# Fitting a minibinder to an Acinetobacter protein, change by change

A tyrosine sits in a loop between a glycine and a proline, offering a binder both an aromatic ring to lean on and a hydroxyl to hydrogen-bond with. It belongs to our target, a carboxypeptidase regulatory-like domain-containing protein from Acinetobacter gerneri.

The target sequence: MLTLKNAKIGILAIGQALSLMLCSEKTMYLTPDAKGVLYDAETKQPLRNVSGYISFSPGKSKKDLITTNNRGEFNIHGITYTYYLFRPSKESVGYPAEIYIDFENFKHKTFTYTGLVPESYAYSSNAEMNVGRIDLQPLASSK

The starting design, a 66-residue minibinder: SEEAKRRRARRRYRRLYRRRWRRHARRLGRKPGKVMHRVIDQVFDQKFDDDVDDIDFDDDDWDDDD

The two are predicted to dock like this:
């Protein structure tokens, strides 16, 4: 009696688990995570505690709003892609190796990071790259 | 209406987004395909939320540096 009831519950639980596994979404990284430091190209000082947009894709969204720390440092999460069953090849994806930076009072900048990404990490597991120092040109000269 | 204007703006931004991605792929010698378009659309939908974000897409922010 108890053994049969437990067996029915176990079979139902296994069936639900198998169904979830077959319907599970899978995730790959299109880009690594990135960290770096923003500088003002004219003053040669970090952009400390300022807010702007930093993203792996063009265009501005409130989700891309980043505030630098007191050393001018930023950190952004990589872009993910969700799929079922078969992971696409990186050849078929063709994601640009660019970071788009748009801070008020500075020229927007497209930073290309080709060659900084380990081949083995960009598509199957999370990775982080350090893009180093990025200089932004002010729209208007200081004084 | 307000919602209709947002839907038109979202469609316009999606077209511009695809165009930039395809141009970049061509610069790398890659041919756009069904998989690439699917990825582009998903990345766009992750970035721009229909119900929450005011889509702020200025064509000047998409200047080509080529």
């Amino acid at each position: 009696m108890l053994t049969l009831k437990n067996a029915k519950i176990g079979i139902l639980a296994i069936g639900q688990a198998l169904s979830l596994m077959l319907c599970s979404e899978k995730t790959m990284y299109l880009t690594p995570d990135a960290k770096g430091v923003l500088y003002d190209a004219e003053t040669k000082q970090p952009l400390r505690n300022v807010s702007g947009y930093i993203s792996f894709s063009p265009g501005k969204s409130k989700k891309d709003l980043i505030t630098t720390n007191n050393r001018g440092e930023f950190n952004i999460h990589g872009i993910t892609y969700t799929y079922y069953l078969f992971r696409p090849s990186k050849e078929s994806v063709g994601y640009p190796a660019e970071i788009y930076i748009d801070f008020e009072n500075f020229k927007h900048k497209t930073f290309t990071y080709t060659g900084l990404v380990p081949e083995s990490y960009a598509y199957s597991s999370n990775a982080e790259m350090n893009v180093g120092r990025i200089d932004l040109q002010p729209l208007a000269s200081s004084k | 209406s307000e919602e209709a204007k947002r839907r038109r703006a979202r469609r316009r931004y999606r077209r511009l987004y695809r165009r930039r991605w395809r141009r970049h792929a061509r610069r790398l010698g890659r041919k756009p395909g069904k998989v690439m378009h699917r990825v582009i659309d998903q990345v766009f939908d992750q970035k721009f939320d229909d119900d929450v974000d005011d889509i702020d897409f200025d064509d000047d922010d998409w200047d080509d540096d080529d």

Every structure and binding outcome here is a computer prediction, and none has been measured in the lab.

That tyrosine is the target's Y95. The binder's first helix lies against it and the target's P58 and P96. The second helix runs past the target's Y81 strand toward its S57–S61 loop, where the binder's acidic tail takes over. Each mutant is made from the best design so far, the working design, and compared with it.

## D56→E

In the binder's tail, D56 forms a salt bridge with the target's K60. With glutamate there, predicted binding is about the same, and the change is dropped. E56 only grazes K60, which suggests the bridge contributes little.

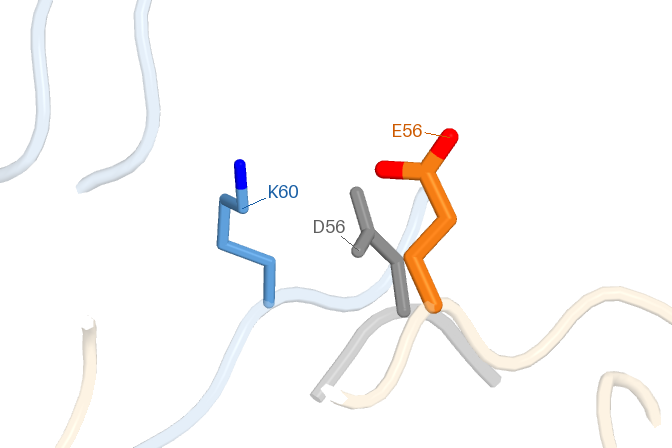
D56→E beside the target's K60, with the old side chain in gray, the new one in orange and target residues in blue. Here and below, any dashes link polar atoms that lie close in one sampled model; some don't hold up in repeat predictions, and the text doesn't count them.

## D53→S

Nearby, the binder's D53 hydrogen-bonds to the target's S61. The serine mutant is about as likely to bind, by the model, and is not kept. S53 has no lasting contact with the target, so this bond also looks dispensable.

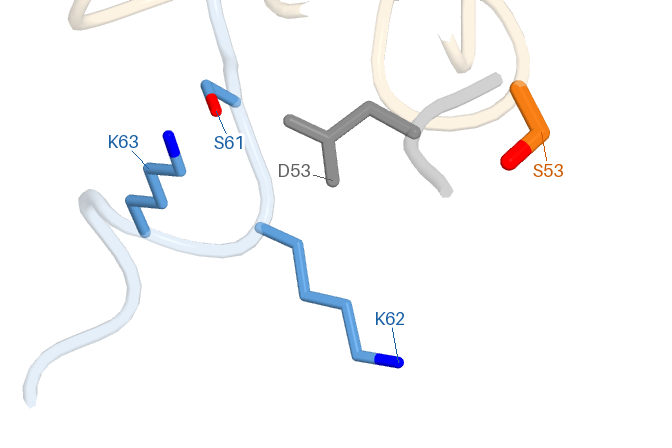
D53→S near the target's S61, K62 and K63.

## F48→Y, D49→L and F57→W

In the tail, F48 rests on the target's G59 and S61, D49 brushes its K63, and F57 lies against its G59. This mutant is predicted to bind worse, so the starting design stays.

Y48 hydrogen-bonds to the target's P58 backbone, but L49 and W57 find no stable partner, and the binder's K47 loses its packing against the target's S57 and G59. A poorer fit along this loop may be responsible, though no single change can be blamed.

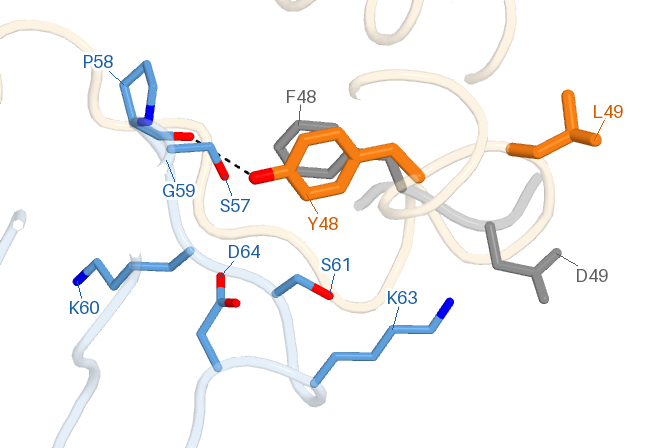
F48→Y and D49→L along the target's S57–S61 loop, K63 and D64.

## H37→L

H37, on the binder's second helix, has no steady contact with the target. The leucine mutant is predicted to bind better and becomes the working design.

L37 does not engage the target either. Elsewhere, the binder's Y13 meets the target's P58, and the binder's Y17 gains hydrogen bonds to the target's Y95 and F56 backbone, while some other packing is lost. Leucine favors helices more than histidine does, so the benefit may be indirect.

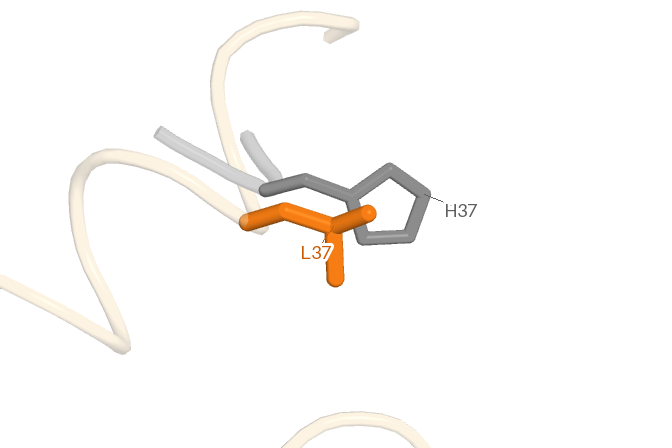
H37→L, with no target residue close enough to draw.

## A25→L

On the first helix, the small A25 makes no lasting target contact. With leucine, the binder is more likely to bind, by the model, and the change is carried forward.

L25 reaches the target's P96, and the pose shifts. The binder's W21 replaces its Y13 and Y17 in packing against the target's P58, while Y17 now hydrogen-bonds to that proline's backbone. Covering the nonpolar ring of P96 with a longer hydrophobic side chain plausibly explains the gain.

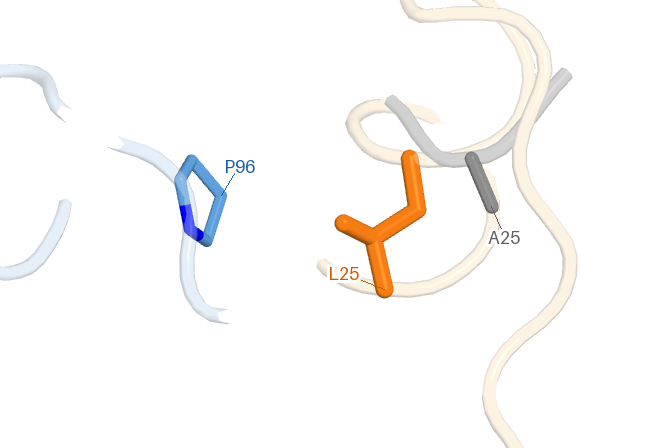
A25→L beside the target's P96, with the old binder laid onto the new pose.

## D54→S

The tail's D54 lies against the target's K62 in a salt bridge. Serine leaves predicted binding essentially unchanged, so aspartate stays. S54 hardly reaches the lysine, suggesting that this design can spare the charge pair.

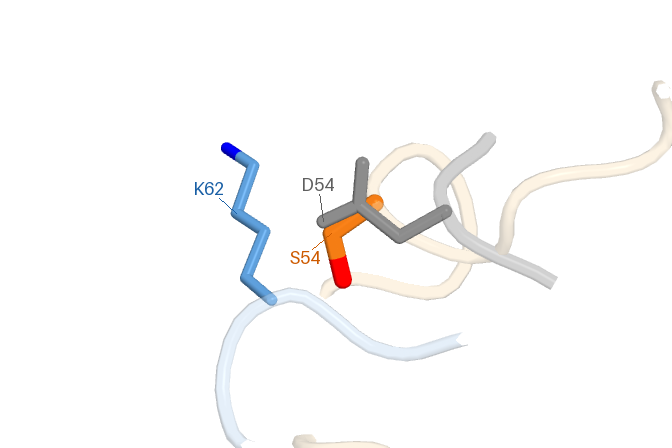
D54→S next to the target's K62.

## R38→D, Q46→R and K47→F

All three sit on the second helix. R38 touches and hydrogen-bonds to the target's Y81, and Q46 bonds to the target's K63 and T80. K47 hydrogen-bonds to the target's S55, S57, G59 and S61 and forms a salt bridge with its D64. The mutant is predicted to bind worse and is set aside.

D38 keeps hold of Y81 and R46 still bonds to T80, but F47 merely rests against S61 and D64. A phenyl ring cannot replace lysine's charge or hydrogen bonds, making K47→F the likeliest cause, though it is not tested alone.

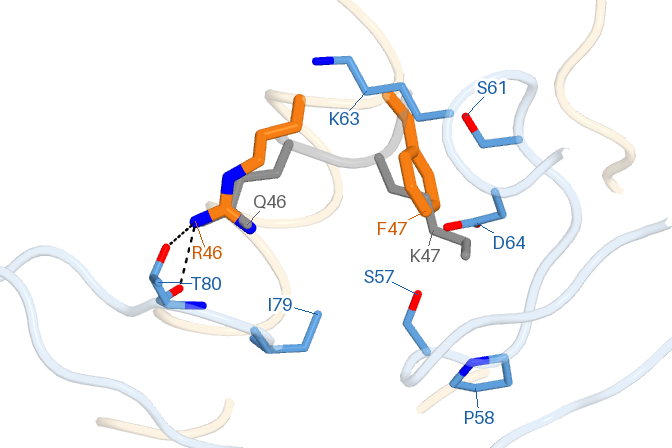
K47→F and Q46→R among the target's S57, S61, K63, D64 and T80.

## G33→S

G33, in the loop between the binder's helices, has no regular partner on the target. By the model, the serine mutant is no more or less likely to bind, and glycine remains. S33 adds a hydrogen bond to the target's S92 backbone, which may only replace one made with water.

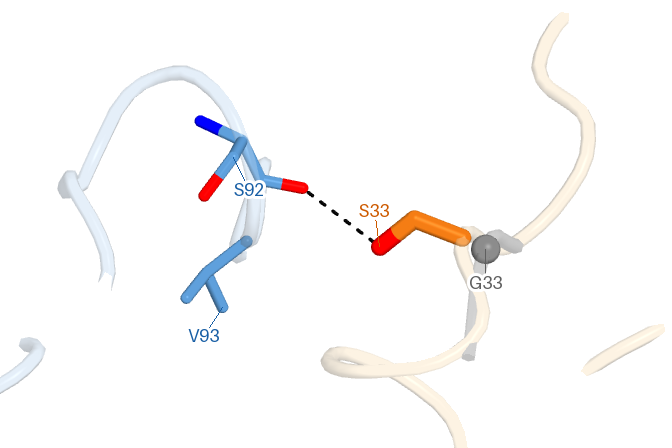
G33→S beside the target's S92 and V93.

## Y17→K, V39→K and K47→R

The binder's Y17 bonds to the target's P58 backbone, V39 nestles among the target's L30, Y81 and Y95, and K47 holds the polar network around the target's S57. This mutant is predicted to bind far worse and is discarded.

The model cannot place it reliably, so there are no new contacts to read. Lysine at 39 would put a charge in a hydrophobic patch, and arginine's broad tip may not fit where K47 does, but the effects cannot be separated.

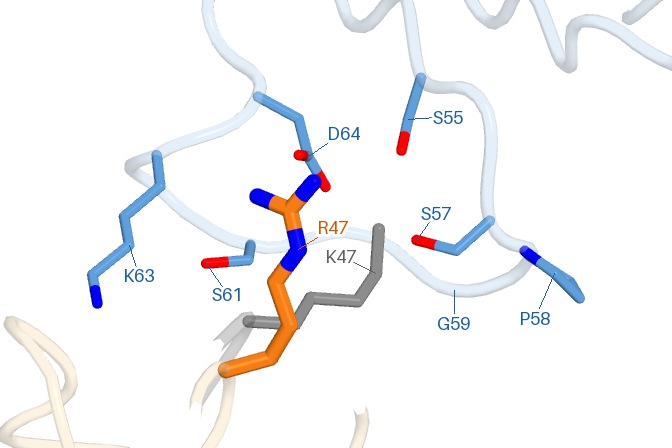
K47→R near the target's S55, S57, G59, S61 and D64, with the mutant laid onto the earlier design's pose.

## M36→D

M36, on the second helix, lies against the target's V93 and Y95. Aspartate makes the binder far less likely to bind, by the model, so methionine stays.

D36 only skims the target's S92 and V93, and the binder's R30 loses its hydrogen bond to the target's G94 backbone. A short, charged side chain is probably a poor cover for this nonpolar surface.

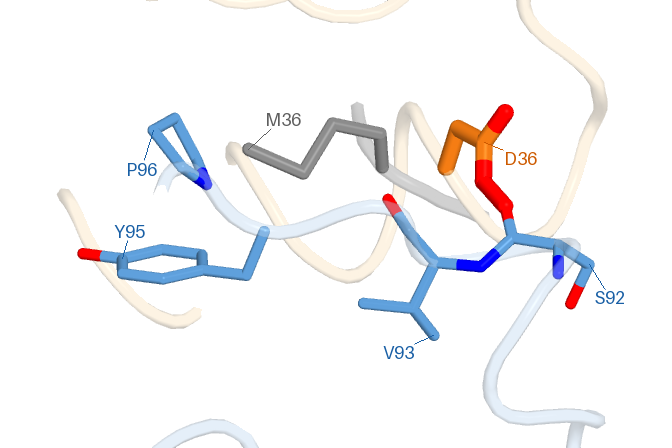
M36→D facing the target's S92, V93, Y95 and P96.

## D61→N

Far along the tail, D61 just brushes the target's H108. The asparagine mutant is predicted to bind about equally well and is not adopted. N61 hydrogen-bonds to the target's D102, a contact perhaps too peripheral to matter.

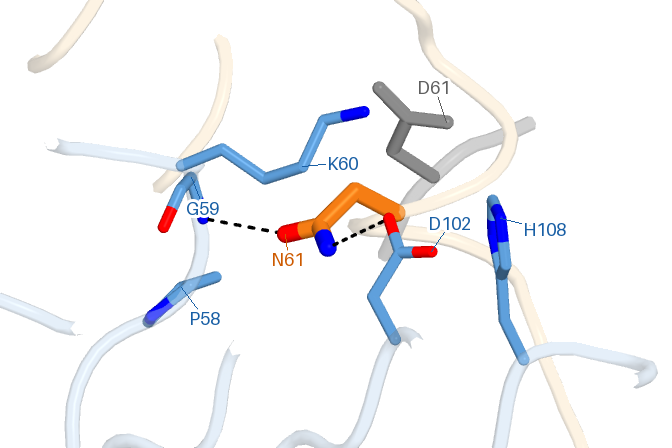
D61→N near the target's D102, H108 and P58–K60.

## D56→F

The binder's D56 now holds the target's K60 through packing, a salt bridge and a hydrogen bond between backbones. With phenylalanine, predicted binding holds level, and the working design stays as it is. F56 keeps the packing and the backbone bond, again suggesting that the charge is optional.

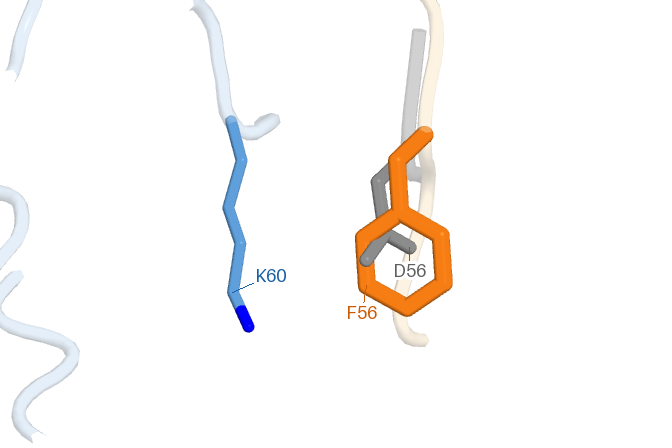
D56→F against the target's K60.

## V39→W, I55→Y and D56→N

The binder's V39 touches the target's L30, Y81 and Y95. In the tail, I55 grazes the target's K60 and D56 pairs with it. The mutant is predicted to bind better, and all three changes enter the working design.

W39 keeps valine's partners, extends to the target's V93 and P96, and hydrogen-bonds to the V93 backbone. Y55 and N56 make no steady contact, and the binder's D54 loses its salt bridge with the target's K62. The large indole ring filling the hydrophobic patch is the most plausible source of the gain, although no mutant isolates it.

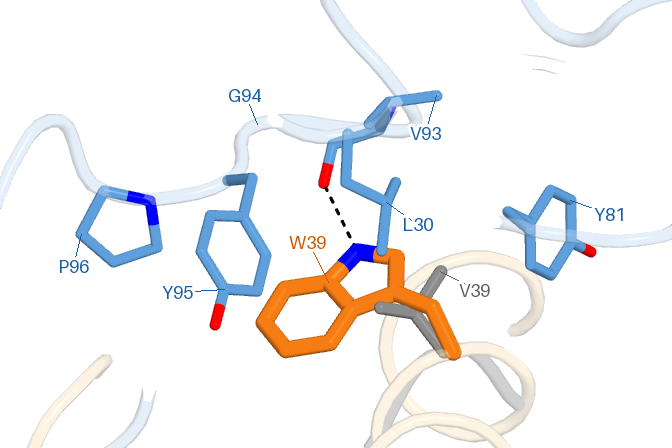
V39→W among the target's L30, Y81 and V93–P96.

## L25→V, W39→V and I40→V

Each change shrinks a binder side chain. L25 covers the target's P96, W39 fills the patch around the target's Y95, and I40 has no stable target contact. By the model, this mutant is far less likely to bind, and it is dropped.

Neither V25 nor V39 packs against P96, and the hydrogen bond to the target's V93 is gone. Losing cover on the proline probably hurts, and V40 might also loosen the binder's own packing.

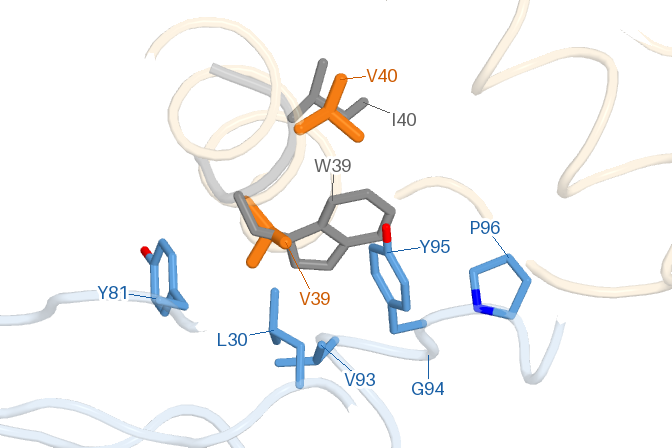
W39→V and I40→V by the target's L30, Y81 and V93–P96.

## D54→N

The binder's D54 now rests on the target's S61 and K62, hydrogen-bonding to the serine and to the lysine's backbone. Asparagine is predicted to bind worse, so D54 stays.

N54 still touches K62 but loses those bonds. Serine was tolerated here earlier, when D54 had only K62 as a partner, so the position seems to matter more since taking on its hydrogen-bonding role.

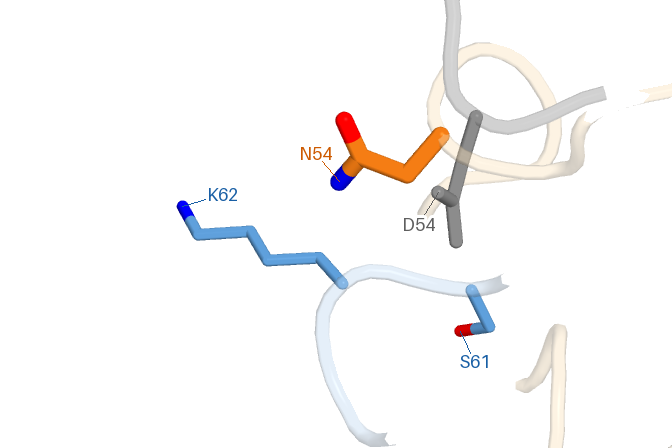
D54→N beside the target's S61 and K62.

## Q46→S, K47→Y and D54→E

In the working design, Q46 bonds to the target's K63 and T80, K47 ties into the target's S55, S57–S61 loop and D64, and D54 holds the target's S61 and K62. Predicted binding is far worse with these changes, and none is kept.

No trustworthy pose emerges. Disturbing neighboring polar anchors together may be the reason, but the share of each is unknown.

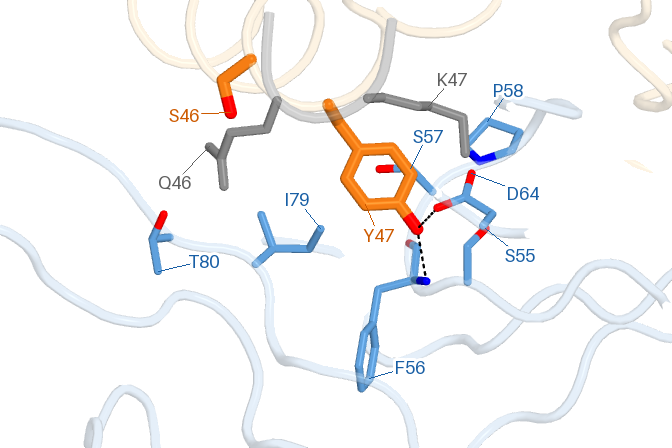
K47→Y and Q46→S near the target's S55, S57, D64, I79 and T80.

## Q42→N

On the second helix, Q42 lies across the target's Y81 and T82 and hydrogen-bonds to the T82 backbone. Shortened by one methylene, the mutant is far less likely to bind, by the model, and glutamine is retained.

N42 loses its hold on the strand. The binder's W21 also comes off the target's Y95, and the binder's L25 and L28 come off the target's P96. Since the amide group is the same, reach appears to be what counts.

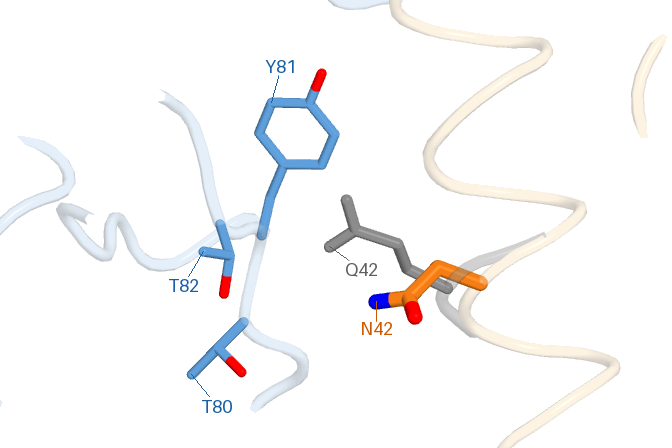
Q42→N alongside the target's T80, Y81 and T82.

## V35→S

Near the start of the second helix, V35 tucks against the target's P88, S92 and V93. The serine mutant is predicted to bind far worse and is rejected.

S35 only grazes the target's E91, and the pose shifts. The binder's R20 picks up the target's P58, E98 and Y100, while the binder's Y17 and W21 let go of P58. Valine's nonpolar branches probably help seat the helix in a way that a small hydroxyl cannot.

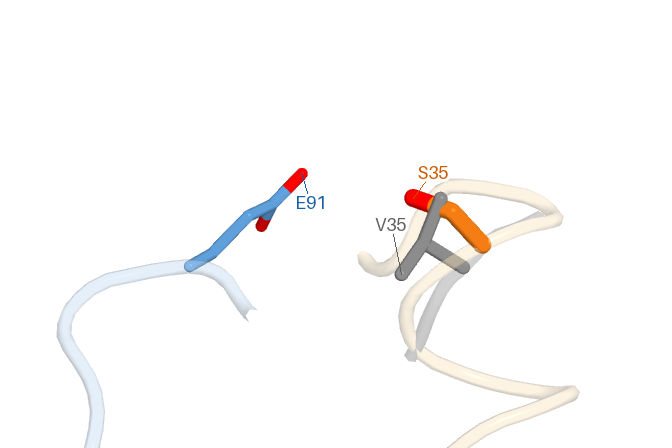
V35→S near the target's E91, with the old binder laid onto the new pose.

## The design with A25→L, H37→L, V39→W, I55→Y and D56→N

The best design overall carries these five changes. It is predicted to bind far better than the start, and the model is confident in its interface.

Its sequence: SEEAKRRRARRRYRRLYRRRWRRHLRRLGRKPGKVMLRWIDQVFDQKFDDDVDDYNFDDDDWDDDD

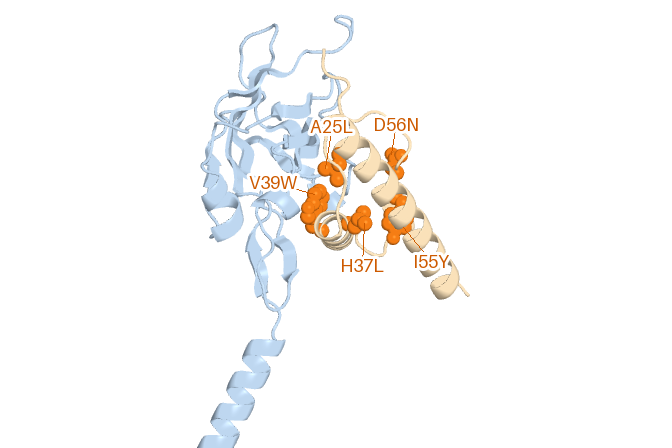
The whole final complex, with the target in pale blue, the binder in pale orange and side chains that differ from the start as orange spheres.

## What this target wants from a binder

The predictions favor generous hydrophobic cover around the target's Y95, taking in its L30, Y81, P88, V93 and P96. On the binder, that means leucine at 25, valine at 35, methionine at 36 and probably tryptophan at 39, supported by W21 and L28. A helix-friendly leucine at 37 also helps without contacting the target.

Beside this patch, they favor polar side chains with precise reach. Glutamine at binder position 42 meets the target's T82 backbone, and in the final design aspartate at 54 bonds to the target's S61 and K62. Lysine at 47 appears to suit the target's serine-rich loop and D64, and glutamine at 46 its T80, though both were only changed alongside other positions.

The predictions argue against putting charged or small polar residues on the hydrophobic patch, shortening the side chains that reach the target's P96 and T82, and replacing the binder's K47 with something bulkier. Single changes at binder positions 33, 53, 56 and 61 make little predicted difference, even when a hydrogen bond or salt bridge comes or goes.